Mutations in an antibody Fv against a winged helix-turn-helix regulator

The surface covered by this Fv was a largely helical patch, where lysines lay among hydrophobic and polar side chains, together with adjoining strand and loop residues. It belonged to a winged helix-turn-helix transcriptional regulator from Bacteroidota. All structures and binding effects described here were predicted by computation, and none was measured.

Target sequence: MLSGKWKIRIIGSLSFGKKRFMELIANIEGIAAKMLSKELQELELNGLVKRTVLETKPITVQYELTGYGRSLKPIIDEMAVWGKQHRKNIIKEMTTS

Starting Fv: VH: QVQLQQSGAELMKPGASVKISCKATGYIFPEYFIEWVKQRPGHGLEWIGEILVLYKITNYNEKFKGKATFTADTSSNTAYMQLSSLTSEDSAVYYCARLDIGPGKQGMYWGQGTSVTVSS VL: DIKMTQSPSSMYASLGERVTITCKASQDIYSDLSWFQQKPGKSPKTLIYRASNLFDGVPSRFSGSGSGQDYSLTISSLEYEDMGIYYCLQQWSSPDTFGSGTKLEIK

Here is the predicted structure of the unmutated complex.
Amino acid sequence: MLSGKWKIRIIGSLSFGKKRFMELIANIEGIAAKMLSKELQELELNGLVKRTVLETKPITVQYELTGYGRSLKPIIDEMAVWGKQHRKNIIKEMTTS
Amino acid sequence: QVQLQQSGAELMKPGASVKISCKATGYIFPEYFIEWVKQRPGHGLEWIGEILVLYKITNYNEKFKGKATFTADTSSNTAYMQLSSLTSEDSAVYYCARLDIGPGKQGMYWGQGTSVTVSS
Amino acid sequence: DIKMTQSPSSMYASLGERVTITCKASQDIYSDLSWFQQKPGKSPKTLIYRASNLFDGVPSRFSGSGSGQDYSLTISSLEYEDMGIYYCLQQWSSPDTFGSGTKLEIK
């Protein structure tokens, strides 16, 4: 469900509100357009993100977290805290001899 | 039903440039890629690159940088590939294919191909 | 570049036979693999996307499987219209790369 390095960053960006494709490209440094496209499609298939097509000129496509996607954010945040602590523990062990 | 219509066959002289069109018709989700592919007898299929049409973001195979240039007209759902400085090595059938990134539909829809022949 | 090694390069099979064609990627492509059929003088037609999903309008006798580096296309019961050349394609890492093709002939 959250495999790959980009999905967590996409969810993080969308937690700040609806975004268009080019806004996600700008917010997620280093992601290629094709990779962002594939990751968004997977997140949509998993029910975490939804797309909305607006009939503007030019046509606008917006992305946002679903209710299910927003409910996952606290879990992702806890995993990030644990990951920081793990790296800190590894660095501590490298420097204590 | 998505259909891709490519421009007709081209007979070209060495050193010239050619522009191939690829028009998408039918239901079209606004965010899609057009992939460009080269096929020479005995050489299989070779990816030239792609364009994300709505935003005009291009990505080229390094082998084709300087050779191929992608453009698009989003109002007509038409993508173009220009091949410059033609040589006999550029004689091939060129395909466009639409790669959908929209909801519910995925995969590639192929155009009919455009034959380019470069006479020596 | 990711190399796609496709096998066999050609094969003969009888009507009604089960046929399997394989592609091996030089690295993990995370199931980002498509299968195409091409008949002489025609453009390729998509059969399978993302390793195992049947493309719209493709007969259910076609199926795809695999993960990681190893992928297969299976035709459960070969029909005359299935003759042609089959290609795999990875789109995980740029540049996109095709397998060299498998020619399927009916004896």
């Amino acid at each position: 469900m959250l495999s790959g390095k980009w999905k967590i960053r996409i969810i993080g960006s969308l937690s700040f509100g609806k975004k268009r494709f080019m806004e996600l490209i700008a917010n997620i440094e280093g992601i290629a357009a094709k990779m962002l496209s594939k990751e968004l499609q997977e997140l949509e298939l998993n029910g975490l993100v939804k797309r909305t097509v607006l009939e503007t000129k030019p046509i606008t496509v917006q992305y946002e977290l679903t209710g299910y996607g927003r409910s996952l954010k606290p879990i992702i945040d806890e995993m990030a805290v644990w990951g920081k602590q793990h790296r800190k523990n590894i660095i501590k062990e490298m420097t204590t001899s | 039903q998505v259909q891709l219509q490519q421009s007709g066959a081209e007979l070209m002289k060495p050193g010239a440039s050619v522009k191939i069109s690829c028009k998408a018709t039918g239901y079209i989700f606004p965010e899609y890629f057009i992939e460009w592919v080269k096929q020479r007898p005995g050489h299989g299929l070779e990816w030239i690159g792609e364009i994300l049409v709505l935003y005009k973001i291009t990505n080229y195979n390094e082998k084709f940088k300087g050779k191929a240039t992608f453009t698009a007209d989003t109002s007509s759902n038409t993508a173009y590939m220009q091949l410059s400085s033609l040589t006999s090595e550029d004689s091939a059938v060129y395909y466009c294919a639409r790669l959908d990134i929209g909801p519910g539909k995925q995969g590639m829809y192929w155009g009919q191909g455009t034959s380019v022949t470069v006479s020596s | 570049d990711i190399k796609m090694t496709q096998s066999p390069s050609s094969m003969y099979a009888s009507l009604g036979e089960r046929v399997t064609i394989t592609c091996k990627a030089s690295q993990d492509i995370y199931s980002d693999l498509s299968w195409f059929q091409q008949k002489p003088g025609k453009s390729p037609k998509t059969l399978i996307y993302r390793a195992s999903n049947l493309f719209d309008g493709v007969p259910s006798r076609f199926s795809g499987s695999g993960s990681g580096q190893d992928y297969s296309l299976t035709i459960s019961s070969l029909e005359y219209e299935d003759m042609g050349i089959y290609y795999c394609l990875q789109q995980w890492s740029s540049p996109d790369t095709f397998g060299s093709g498998t020619k399927l002939e009916i004896k």

Numbering is sequential along each chain, and antibody residues are marked VH or VL. Each mutant was made from and compared with the baseline, the best design up to that point.

VH E31W, in CDR-H1, was predicted to be strongly deleterious. The glutamate had rested against target V61 and Y63 and hydrogen-bonded to the tyrosine. The mutant could not be placed reliably on the target, but a bulky indole was plausibly a poor substitute for a carboxylate that accepted a hydrogen bond.

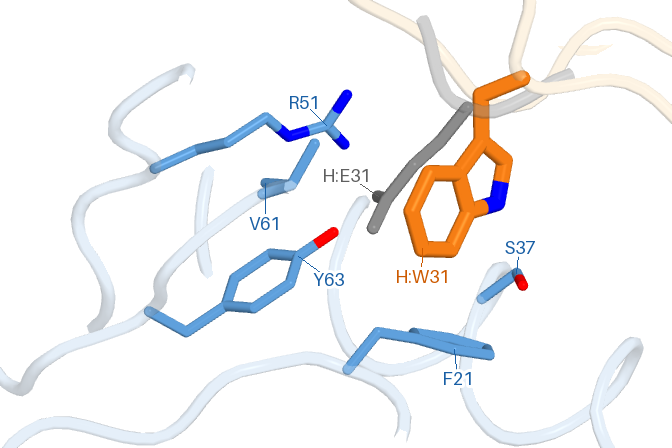
VH E31W, with the old side chain in gray, the new in orange, and target F21, S37, R51, V61 and Y63 in blue. In every panel, a dashed line is a polar contact in that particular model; the text goes by what most predictions agree on, which may be fewer bonds.

With VH F33S, also in CDR-H1, predicted affinity fell sharply. The phenyl ring had lain against target K34 and S37 on a helix. No dependable complex emerged with serine, which was probably too small to cover that surface.

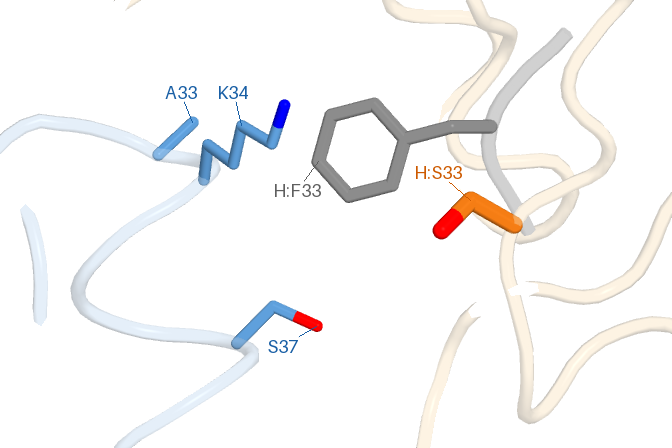
VH F33S beside target A33, K34 and S37.

VH F33Q was a far poorer predicted binder, and its position on the target was uncertain. Glutamine is longer than serine, so the contact with target K34 and S37 seemed to need more than reach, perhaps a broad nonpolar face.

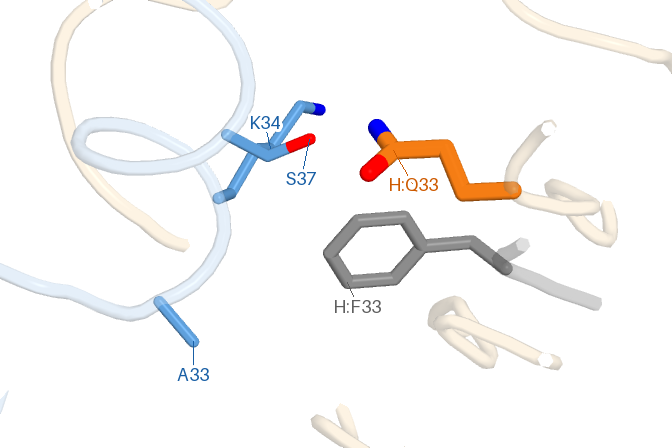
VH F33Q with target A33, K34 and S37.

In CDR-H3, VH I101W was predicted to be neutral and was not kept. Tryptophan retained the isoleucine's contact with target S37 and its backbone hydrogen bond to target R51, and also reached target K38 and Q41. Target Q41 gained a hydrogen bond with VL R50 but lost one with the VH G102 backbone. The wider contact brought no evident advantage.

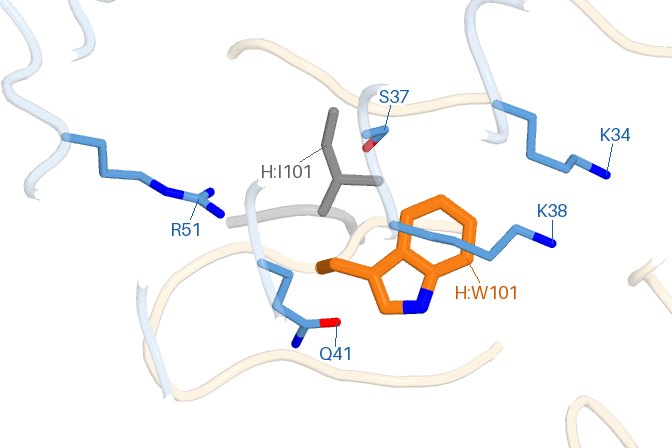
VH I101W among target K34, S37, K38, Q41 and R51.

VH Y55P, in CDR-H2, was predicted to weaken binding greatly. The tyrosine had covered target F21 and M22, a hydrophobic spot on a helix. Proline removed the aromatic ring and may also have distorted the loop, though the mutant's model was too uncertain to show this.

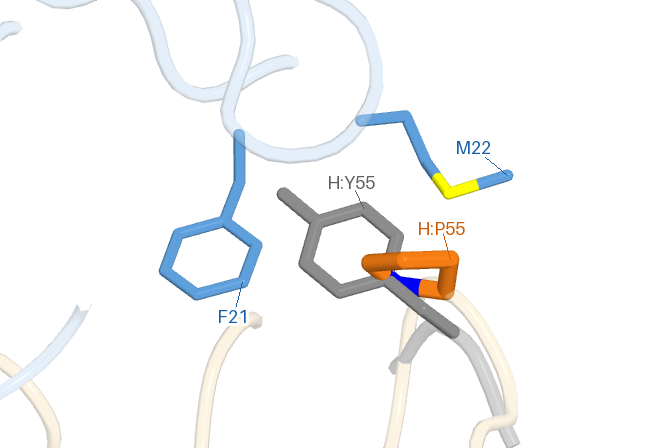
VH Y55P beside target F21 and M22.

Predicted affinity fell steeply with VH Y55I, which gave no trustworthy bound arrangement. Because isoleucine is also hydrophobic, the result suggested that target F21 and M22 were better served by the size and flat shape of tyrosine.

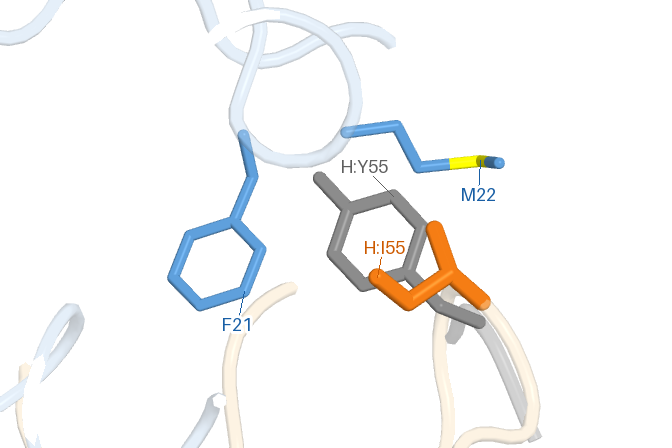
VH Y55I with target F21 and M22.

VH L52W, in CDR-H2, was predicted to diminish binding severely. Leucine had sat against target F21, whereas the mutant had no well-defined placement. Tryptophan may have been too large for a site shared with VH Y55.

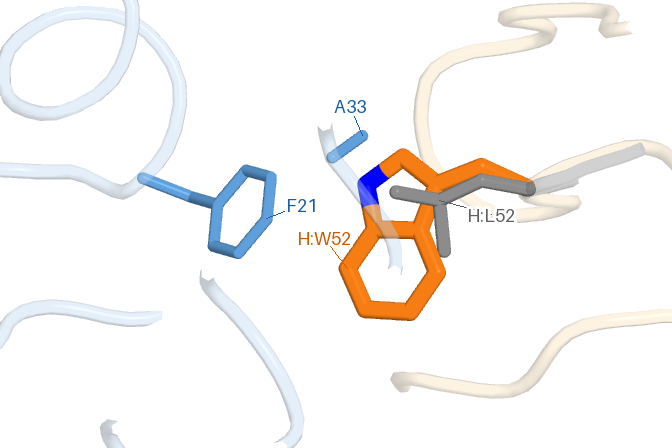
VH L52W near target F21 and A33.

VH Q106Y, in CDR-H3, was predicted to strengthen binding greatly, and this mutant became the baseline. Glutamine had lain against target Q41, while tyrosine only grazed target K38 and Q41. Closer contacts appeared nearby, with VH L99 meeting target K34 and VH I101 extending onto target K38 and Q41. The tyrosine may therefore have acted indirectly, by settling the loop against the helix.

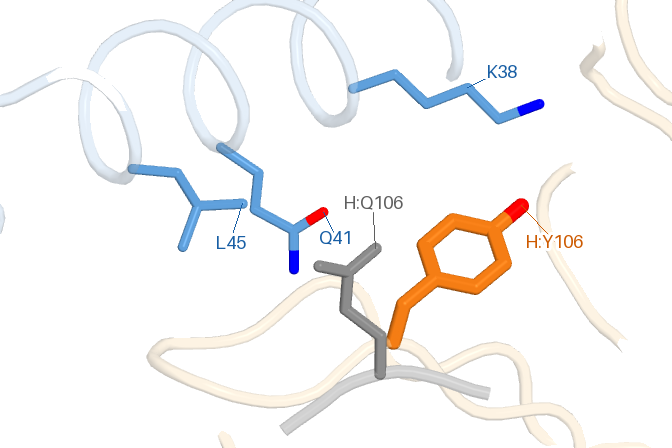
VH Q106Y with target K38, Q41 and L45.

On this baseline, VH L52S was predicted to be highly deleterious. It replaced the leucine beside target F21 with a small polar residue, and no reliable complex resulted. Since tryptophan had also fared badly, the position appeared to suit a medium-sized hydrophobic side chain.

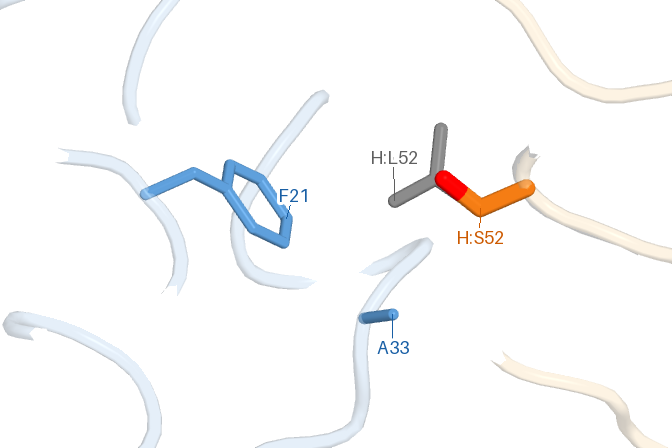
VH L52S, overlaid on the earlier design's pose, with target F21 and A33.

VH F29L, in CDR-H1, left predicted affinity about unchanged and was not carried forward. Phenylalanine had touched target strand residues R51 and V53, but leucine made no consistent contact. Backbone hydrogen bonds from VH I101 to target R51 and from VH K105 to target Q41 disappeared, and VL R50 exchanged its hydrogen bond to target Q41 for a salt bridge with target E42. Either the ring contributed little or these shifts offset its loss.

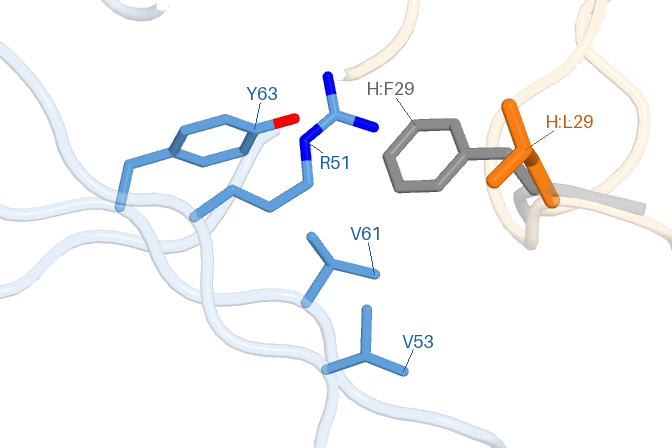
VH F29L near target R51, V53, V61 and Y63.

VH F33L gave a much poorer predicted binder. The baseline's ring spanned target A33, K34 and S37, and with leucine the Fv could not be positioned with any certainty. Alongside the serine and glutamine results, this pointed to a need for the aromatic ring itself.

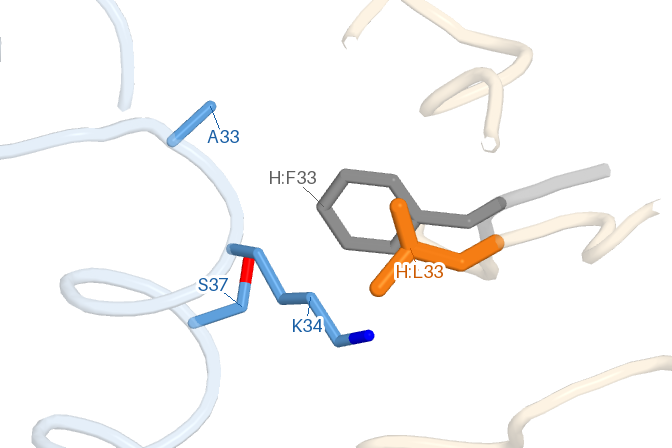
VH F33L beside target A33, K34 and S37.

Predicted affinity rose with VH F29D, which joined VH Q106Y in the baseline. In place of the ring's contacts with target R51 and V53, aspartate formed a salt bridge with that arginine. VH E31 now paired with it too, and VH P103 met target E44. VH P30 lost contact with target V61, VH E31 left target F21, and VH I101 gave up its backbone hydrogen bond to target R51. As leucine had been neutral here, the benefit probably came from the negative charge rather than from removing the ring.

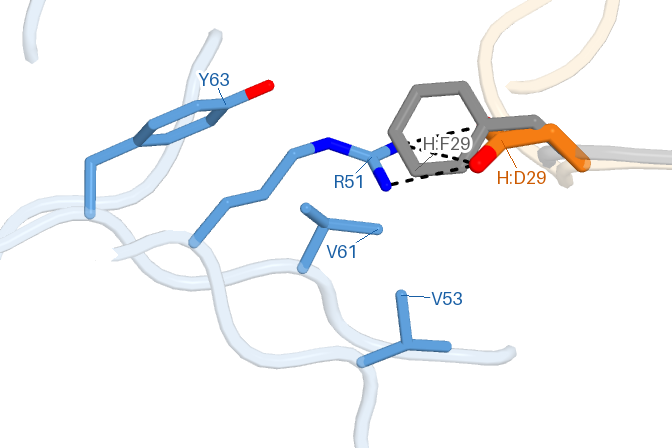
VH F29D with target R51, V53, V61 and Y63.

VH Y55I, repeated on the updated baseline, was predicted to weaken binding sharply. This time isoleucine was modelled against target F21 and M22, as tyrosine had been, while VH I57 lost contact with target A33. That modest difference did not fully explain so large a drop.

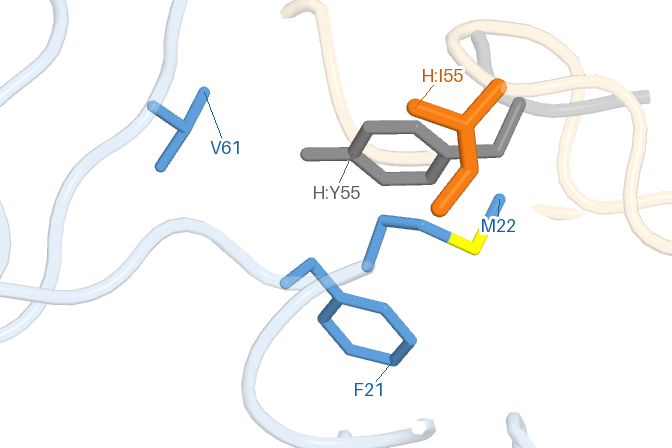
VH Y55I near target F21, M22 and V61.

VH P103S, in CDR-H3, was predicted to be neutral, so proline stayed. It had leaned on target Q41, E44 and L45, whereas serine only brushed target E44 and R51. A new backbone hydrogen bond between VH I101 and target Q41 may have compensated.

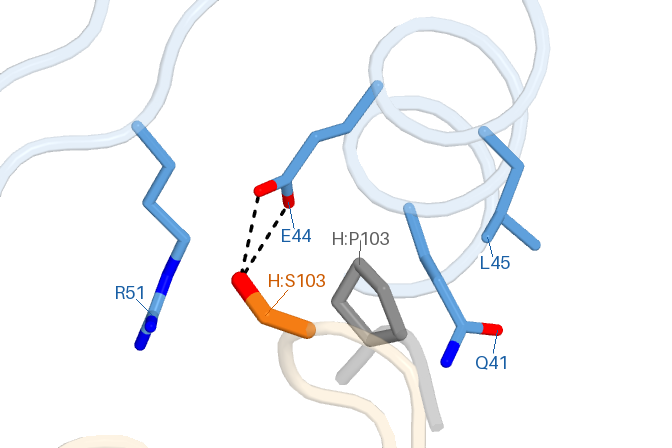
VH P103S with target Q41, E44, L45 and R51.

VH Y55S was predicted to diminish binding greatly. Serine kept the contact with target M22 but not with target F21, which VH I57 and VH I101 now touched. VH I101 also gained a backbone hydrogen bond to target Q41 but left target K38, while VH E31 no longer rested against target Y63, nor VH F33 against target S37. Removing the ring seemed to unsettle all the VH binding loops.

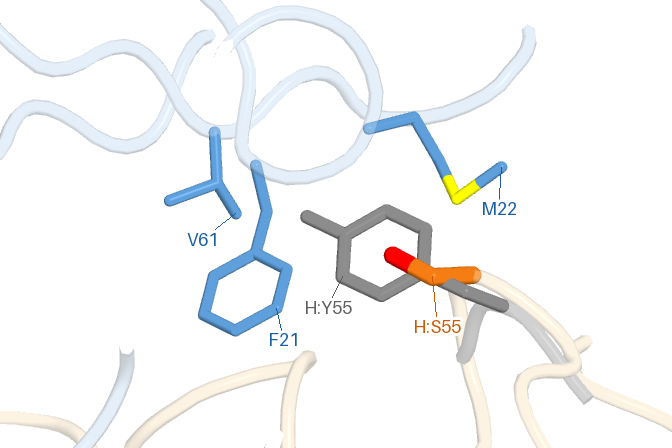
VH Y55S beside target F21, M22 and V61.

VH G102D, in CDR-H3, was a poorer predicted binder and was not kept. Glycine had made only light contact with target Q41, and aspartate brought a negative charge close to target E44. VH Y106 moved against target Q41, but VH I101 lost target K38. Repulsion between the carboxylates was a likely cause, perhaps together with the loss of glycine's flexibility.

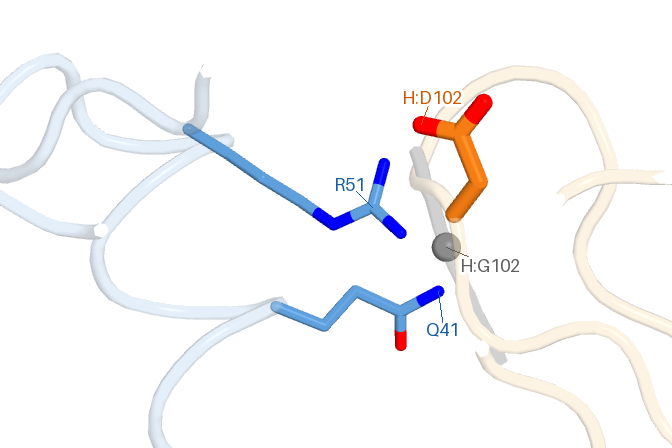
VH G102D near target Q41 and R51.

The best design overall carried VH F29D and VH Q106Y. It was a far better predicted binder than the starting Fv, and its interface was modelled with confidence.

Final Fv: VH: QVQLQQSGAELMKPGASVKISCKATGYIDPEYFIEWVKQRPGHGLEWIGEILVLYKITNYNEKFKGKATFTADTSSNTAYMQLSSLTSEDSAVYYCARLDIGPGKYGMYWGQGTSVTVSS VL: DIKMTQSPSSMYASLGERVTITCKASQDIYSDLSWFQQKPGKSPKTLIYRASNLFDGVPSRFSGSGSGQDYSLTISSLEYEDMGIYYCLQQWSSPDTFGSGTKLEIK

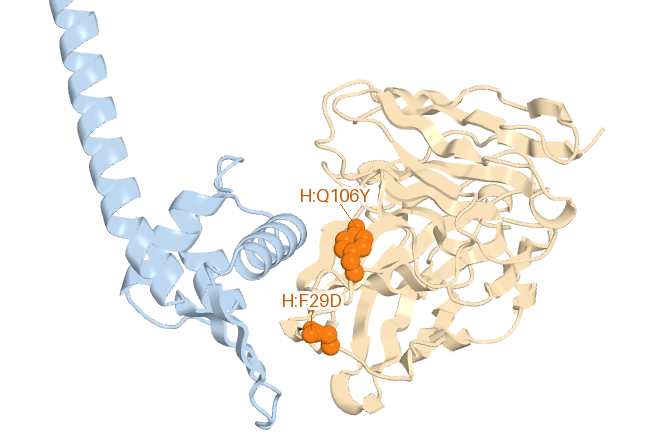
The whole final complex, with the target pale blue, the Fv pale orange, and the side chains of VH D29 and VH Y106 as orange spheres.

Against this target, the predictions favored aromatic rings at VH 33, over target A33, K34 and S37, and at VH 55, over target F21 and M22, with a medium-sized hydrophobic residue at VH 52. They also favored acidic side chains at VH 29 and VH 31 facing target R51, and tyrosine at VH 106 despite its slight direct contact. Salt bridges tied target K34 to VH E35, VH E50 and VL D96, and target K38 to VL D32, although no mutation tested them. VH 101 tolerated tryptophan and VH 103 tolerated serine. The predictions argued against giving up the ring at VH 33 or VH 55, a much larger or smaller residue at VH 52, tryptophan at VH 31, and negative charge at VH 102 near target E44.